The binder covered a mostly loop-built surface of the cysteine desulfuration protein SufE from Micrococcaceae. This surface combined acidic loops, a small hydrophobic patch and a neighboring helix bearing arginines.

Target sequence: MHEQERLELLLEFSDNLPEPPERYAGHEDEMEQVIECQTPLFLALEFSDDPDPEVTIIISAPPEAPTTRGFAGVLVEGLSGHSASVILGVPDDMPNQLGLTKALTPLRLRGMTALLGRIKRNITSHQA

Starting antibody Fv: VH: QVQLQESGPGLVKPSETLSLTCTVSGFSNTYLTVHWVRQAPGKGLEWLGVIDELGVTPYNTPFTSRLTISVDTSKNQFSLKLSSVTAADTAVYYCARLNGFAFEHWGQGTLVTVSS VL: EIVLTQSPDFQSVTPKEKVTITCRASQSIETALHWYQQKPDQSPKLLIKHASTLQSGIPSRFSGSGSGTDFTLTINSLEAEDAATYYCQQNLGGQATFGQGTKLEIK

Modelled complex:
Amino acid sequence: MHEQERLELLLEFSDNLPEPPERYAGHEDEMEQVIECQTPLFLALEFSDDPDPEVTIIISAPPEAPTTRGFAGVLVEGLSGHSASVILGVPDDMPNQLGLTKALTPLRLRGMTALLGRIKRNITSHQA
Amino acid sequence: QVQLQESGPGLVKPSETLSLTCTVSGFSNTYLTVHWVRQAPGKGLEWLGVIDELGVTPYNTPFTSRLTISVDTSKNQFSLKLSSVTAADTAVYYCARLNGFAFEHWGQGTLVTVSS
Amino acid sequence: EIVLTQSPDFQSVTPKEKVTITCRASQSIETALHWYQQKPDQSPKLLIKHASTLQSGIPSRFSGSGSGTDFTLTINSLEAEDAATYYCQQNLGGQATFGQGTKLEIK
Repeated sequence: MHEQERLELLLEFSDNLPEPPERYAGHEDEMEQVIECQTPLFLALEFSDDPDPEVTIIISAPPEAPTTRGFAGVLVEGLSGHSASVILGVPDDMPNQLGLTKALTPLRLRGMTALLGRIKRNITSHQA
Repeated sequence: QVQLQESGPGLVKPSETLSLTCTVSGFSNTYLTVHWVRQAPGKGLEWLGVIDELGVTPYNTPFTSRLTISVDTSKNQFSLKLSSVTAADTAVYYCARLNGFAFEHWGQGTLVTVSS
Repeated sequence: EIVLTQSPDFQSVTPKEKVTITCRASQSIETALHWYQQKPDQSPKLLIKHASTLQSGIPSRFSGSGSGTDFTLTINSLEAEDAATYYCQQNLGGQATFGQGTKLEIK
């Protein structure tokens, strides 16, 4: 897959990133900022009431940052709605394994990796 | 109510280290991200850096050799240290937080004067 | 680094007039441009986010427009309390930057 085709795919994920539920509108100051990302990006997790909960991943990202929204969208599409145990089993370097190093700058790839790490940390903290 | 408050000495001698604290309150969760911004008298606003409760600290590039931002999560306190100060570092120092991708929350600011 | 250049640096204005302040970015930031008001001895106050979205509690005489590299803050009928310095700001490019400021004074 050519580098430009990977960028076009990321832009499609950007367009498909779900908006946060209404209860988060205007309340990003109550969400976790992922400051490793070049642009402001905010994360919240919600958990079902189960021993191995279903995890809903909520991301608020600026519409002006389609590449950032794109990699956030990849993580939401792949992970949101799965169980805590499934998400924790994903390799920490999954963004590198997807071959995104050709389409993303090193800082953006670091941001995506950090976002995954923060998701896992929040799951671990919830279960403790 | 979200509140940020800067504190520290108002006067610092040249070549010494400027040290400030930002205390944050009024948040319902433990996710605390604080930015530092300064403003020299009669001049514009200058972003210095950001830190979160995990200690991740991107700095504005010109300040990377002199600036240390740190956090004490037990007290919800964020510290700024700027080494080797000169008169050019005289400024009002603010801590601030983002909401809706813009700086919605600001402290009152504290003036630091660098003088003999 | 994304440089924001405001115009004018200073403007002396008459109450009830329309005031226009511009901000130009050194590269496209789409609509990721925010406006602040700062009165003497006060902290900055957010007026407008994302180029045109008016912050809650801000009077409707304030409006913003633009995209890409050219942005405008408009005060449609200036009031005496609007005497202040105005800053544009962005944080899309990894580090937050501010314009140099535009000071408005009342004649």

Residues are numbered sequentially along each chain, not by an antibody scheme. Binder residues are marked heavy or light, and all others belong to the target. Every structure and outcome here was computed rather than measured, with binding predicted from the score a model gave the interface. Each trial altered the parent sequence, meaning the best design up to that point.

## Trial 1: heavy N99T and light T31S

Heavy N99 hydrogen-bonded to the backbone of target G26, E28 and D29, and light T31 to E64. Changing them to threonine and serine, respectively, was predicted to be very harmful. The model could not place the variant reliably. Threonine probably could not reproduce the amide's backbone bonds, although the two changes were not separated.

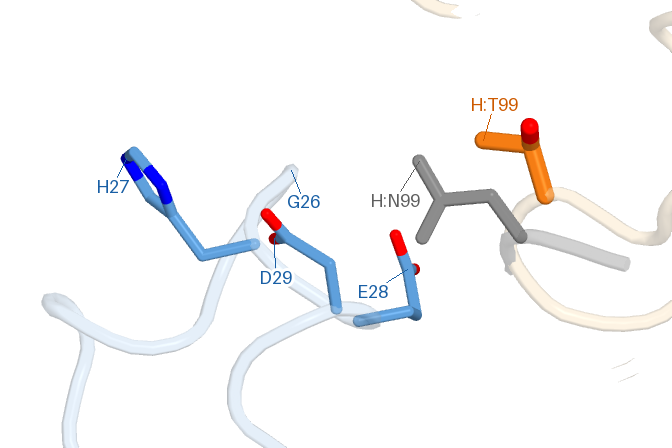
Heavy N99T beside target G26 to D29, with the old side chain gray, the new one orange and target residues blue. Only one of the repeated predictions is pictured each time, with dashes for its possible hydrogen bonds; the text goes by what most predictions agree on, which may be fewer bonds.

## Trial 2: light E30H

Light E30, which rested against target E64, became histidine. The variant was far inferior by the score, and its position on the target was uncertain. Contact between two acids does not explain this loss, so the glutamate may have suited the wider surroundings.

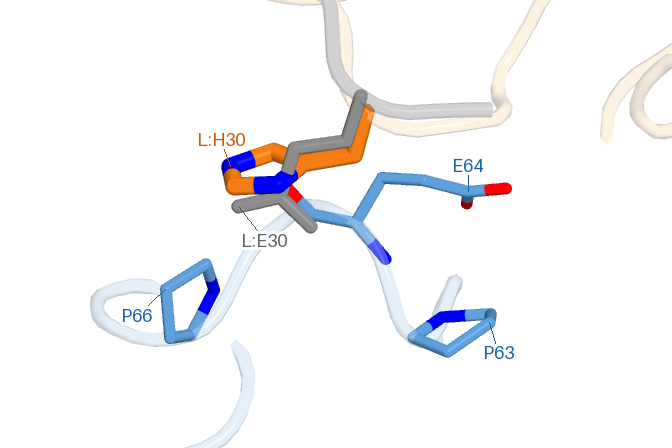
Light E30H, overlaid on the parent's pose, near target P63, E64 and P66.

## Trial 3: heavy R97D and heavy F101N

Heavy R97 bonded to the backbone of target D29, while heavy F101 lay across P40, F42 and S60 to P62. Substituting aspartate and asparagine was predicted to do great harm. No dependable complex emerged. An acid facing D29, a polar group on the hydrophobic patch, or both could have been responsible.

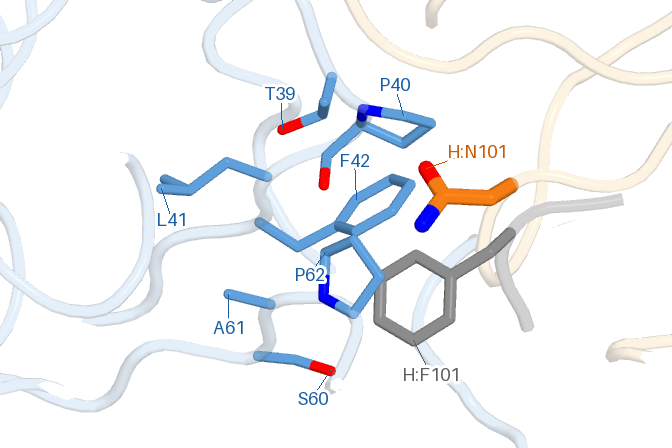
Heavy F101N, overlaid on the parent's pose, with target T39 to F42 and S60 to P62.

## Trial 4: heavy Y31A and light N91S

Both changes shortened a side chain: heavy Y31 touched target M31 and E32 and bonded to N122, and light N91 sat against P40. By the score, the pair was much inferior. There was no trustworthy pose to inspect, but lost reach at either position was a plausible cause.

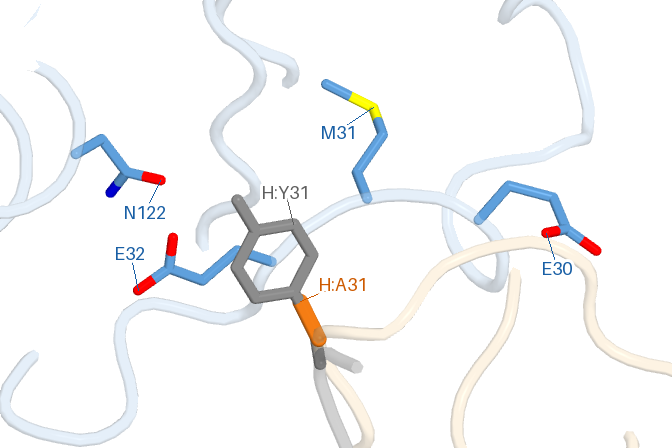
Heavy Y31A with target E30, M31, E32 and N122.

## Trial 5: heavy T33V

Heavy T33, in contact with target Q33, exchanged its hydroxyl for a methyl group. The change was predicted to be harmless but no help, and the parent sequence stayed. Valine touched both Q33 and I35, and the even result suggested that the hydroxyl was dispensable.

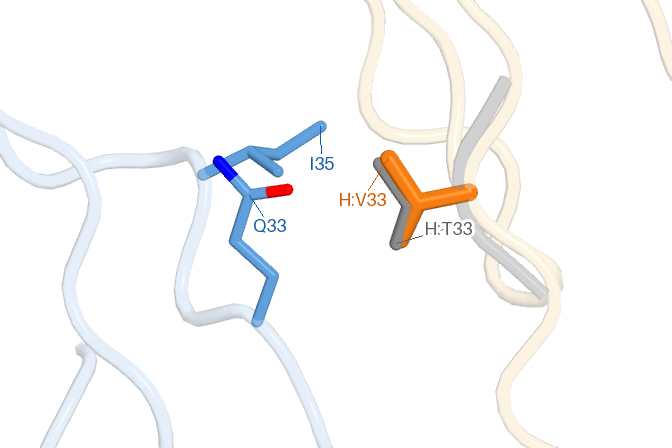
Heavy T33V next to target Q33 and I35.

## Trial 6: light A32H

Light A32 lay against target E64 and bonded to it through its own backbone. Histidine here was predicted to be strongly harmful. The model found no convincing arrangement, perhaps because a ring could not fit where the backbone came so close to the target.

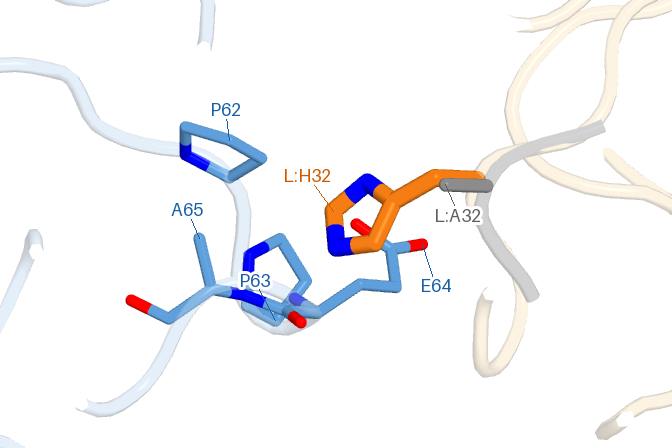
Light A32H, overlaid on the parent's pose, beside target P62 to A65.

## Trial 7: light I29G and light T31Y

Light I29 only grazed target E64, whereas light T31 hydrogen-bonded to it. With glycine and tyrosine in their places, the variant was superior by the score and became the parent sequence.

The glycine made no lasting contact, and the tyrosine merely brushed E64. Their neighbor, light E30, left E64 to lie against A65 and P66 and bond to the backbone of T67, while light L92 also lost touch with E64. The benefit may therefore have come from a shifted loop that separated two acids, though neither change could be credited alone.

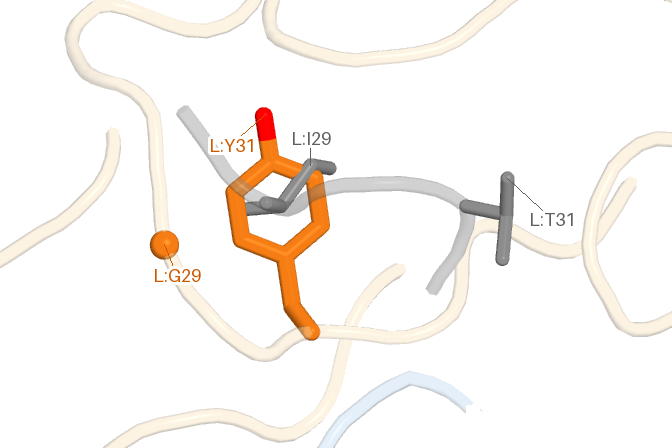
Light T31Y and I29G, with the old binder overlaid on the new pose and no target residue near enough to draw.

## Trial 8: heavy L98I and heavy H105N

Heavy L98 covered target P40 and F42, and heavy H105 touched and bonded to D29. Isoleucine and asparagine together left the design far inferior by the score. Its placement was unreliable. Branching nearer the backbone might have spoiled the hydrophobic fit, or the shorter asparagine might have missed D29.

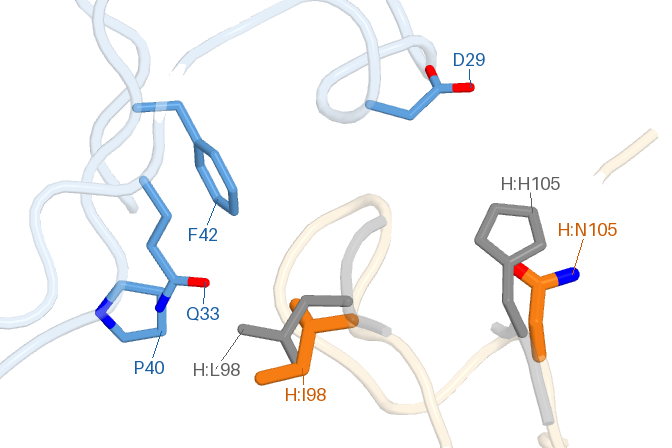
Heavy L98I and H105N with target D29, Q33, P40 and F42.

## Trial 9: heavy L54Y

Tyrosine replaced heavy L54, which leaned on target R121. The score was essentially unchanged, so leucine was retained. The ring kept the R121 contact and also reached E32, a reminder that extra contact need not improve predicted binding.

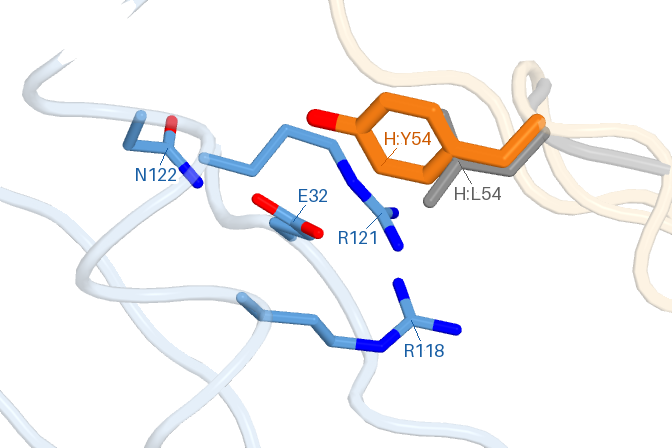
Heavy L54Y among target E32, R118, R121 and N122.

## Trial 10: heavy E53Y

Heavy E53 held its negative charge close to that of target E32. A change to tyrosine was predicted to be helpful and was carried forward. The new residue lay against E32 and hydrogen-bonded to both E32 and R121, although heavy Y31 lost its contact with M31. Replacing a repelling charge with a neutral bonding partner was the likely advantage.

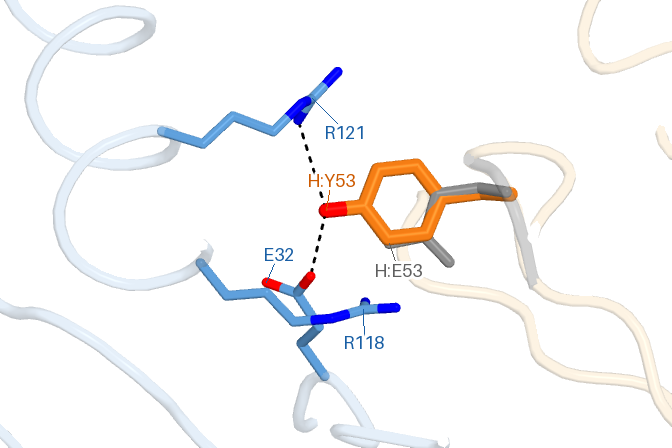
Heavy E53Y with target E32, R118 and R121.

## Trial 11: heavy Y31K

Heavy Y31, by now resting on target E32 alone, became lysine. This variant was superior by the score and took over as the parent sequence.

Lysine kept the E32 contact and bonded to N122. Nearby, heavy F27 met D29 and heavy S28 bonded to target E30 through both backbone and side chain, while heavy N29 lost a bond to that residue's backbone. A long, flexible, positive side chain probably suited this acidic stretch, offering reach and charge that alanine had lacked.

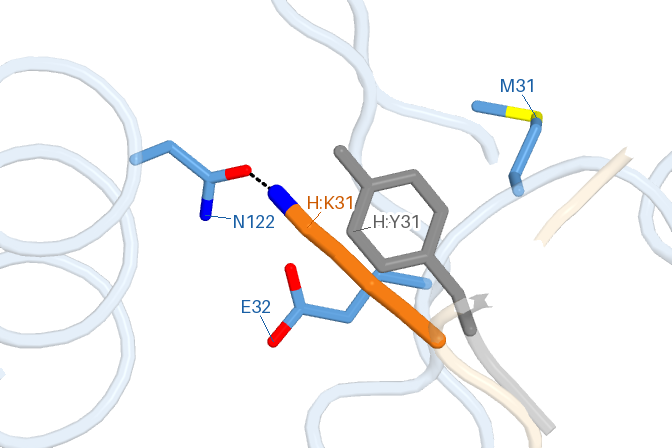
Heavy Y31K beside target M31, E32 and N122.

## Trial 12: light A32G

Light A32, still against target E64, lost its methyl group. The prediction was neutral, and alanine stayed. Glycine scarcely reached E64, while light H50 gained contact with P63. Taken with the histidine result, this suggested that smallness mattered more here than the methyl itself.

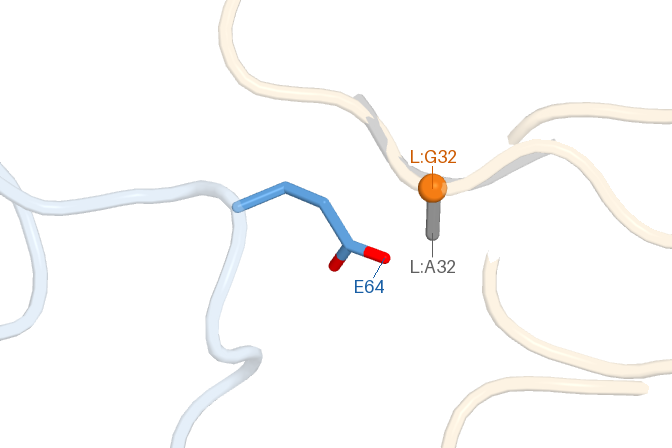
Light A32G next to target E64.

## Trial 13: light N91F

Light N91, adjoining target P40, was enlarged to phenylalanine. The change was predicted to be severely harmful. The ring still touched P40, but a backbone-to-backbone bond between light G93 and target Q38 disappeared. The added bulk may have displaced the light chain loop.

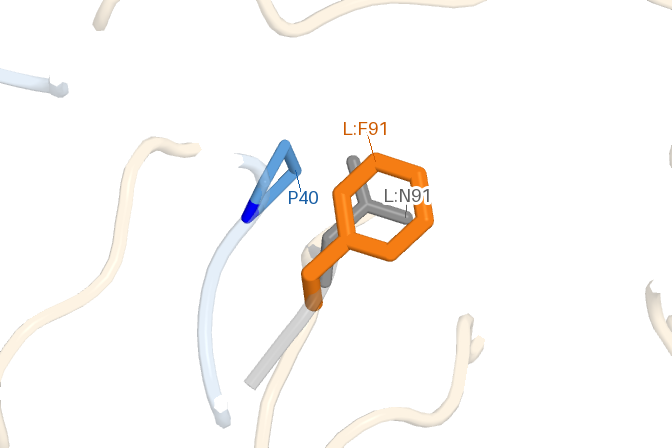
Light N91F beside target P40.

## Trial 14: heavy T33S

Heavy T33, which touched target Q33 and I35 in this parent, was trimmed to serine. The two designs were about level by the score, and threonine remained. Serine bonded to Q33 and heavy V50 picked up contact with I35, but heavy S28 lost its side-chain bond to target E30. These gains and losses may have canceled.

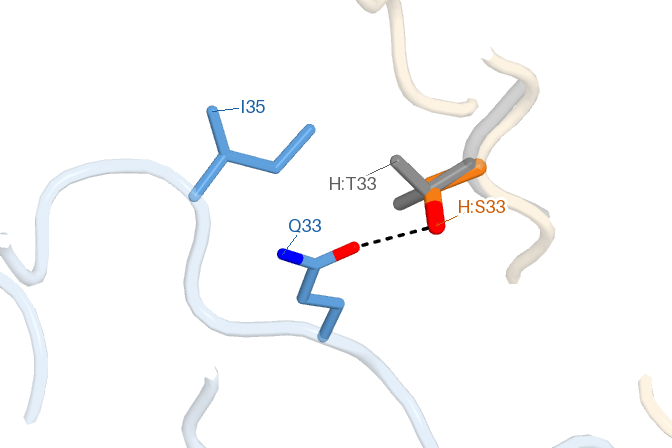
Heavy T33S with target Q33 and I35.

## Trial 15: heavy P58I

Isoleucine replaced heavy P58, which sat against target I35. Predicted to be harmless without helping, it was not kept. It made only glancing contact with I35, and heavy D52 lost its own contact there, so close packing on this side of I35 seemed to matter little.

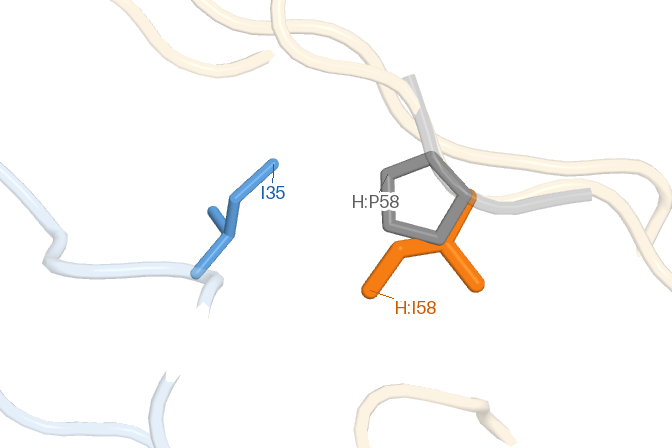
Heavy P58I near target I35.

## Trial 16: heavy S28A and heavy F101P

Heavy S28 bonded to target E30, and heavy F101 covered F42 and S60 to P62. Alanine and proline together were predicted to be harmless, with no gain to displace the parent sequence.

Alanine kept only the backbone bond to target E30, and proline just skimmed P40 and E64. Heavy L98 left F42, heavy G100 lost its bond to E28, light H50 stopped packing against E64, and heavy E104 approached the like-charged D29. The contacts do not explain why this was tolerated, but the aromatic ring was evidently not essential in this background.

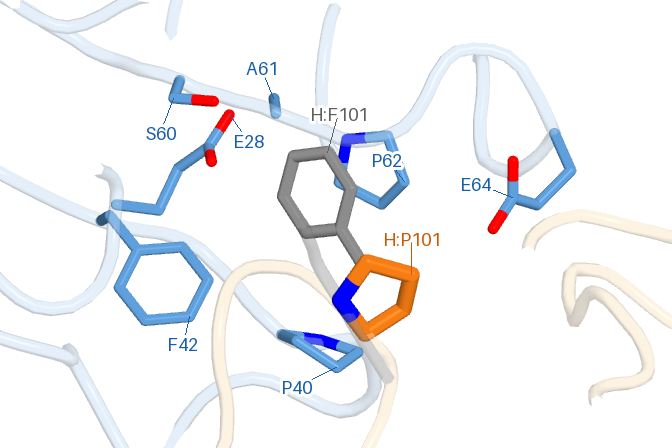
Heavy F101P with target P40, F42, S60 to P62 and E64.

## The best design and what the target favored

The highest-ranked design was that of trial 11, carrying light I29G and T31Y with heavy E53Y and Y31K. It was far superior to the start by the score, and its interface was modeled with confidence.

Final sequence: VH: QVQLQESGPGLVKPSETLSLTCTVSGFSNTKLTVHWVRQAPGKGLEWLGVIDYLGVTPYNTPFTSRLTISVDTSKNQFSLKLSSVTAADTAVYYCARLNGFAFEHWGQGTLVTVSS VL: EIVLTQSPDFQSVTPKEKVTITCRASQSGEYALHWYQQKPDQSPKLLIKHASTLQSGIPSRFSGSGSGTDFTLTINSLEAEDAATYYCQQNLGGQATFGQGTKLEIK

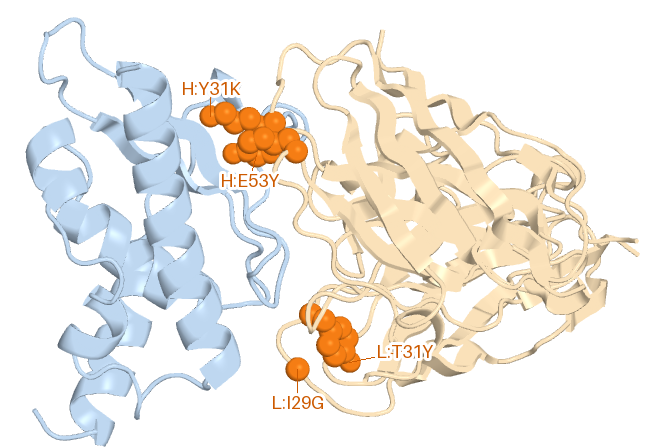
The whole final complex, with the target pale blue, the binder pale orange and side chains that differ from the start as orange spheres.

Along the target's acidic loop from G26 to E32, the predictions favored hydrogen-bond donors and positive charge: lysine at heavy 31, and tyrosine rather than glutamate at heavy 53. Heavy R97, N99 and H105 converged on D29, and heavy L98 supplied hydrophobic cover for P40 and F42. These seemed worth preserving, although each was changed only as part of a pair.

On the light chain, the predictions favored the glycine and tyrosine pair at 29 and 31, a small residue at 32, and glutamate at 30, which in the final model bonded to target T67 and formed a salt bridge with R108. They also favored asparagine at light 91, near the backbone bonds from light G93 and G94 to Q38.

Heavy 33, 54 and 58 accepted the alternatives tried. The clearest things to avoid were an acid facing target E32, histidine at light 30, and bulky rings at light 32 or 91.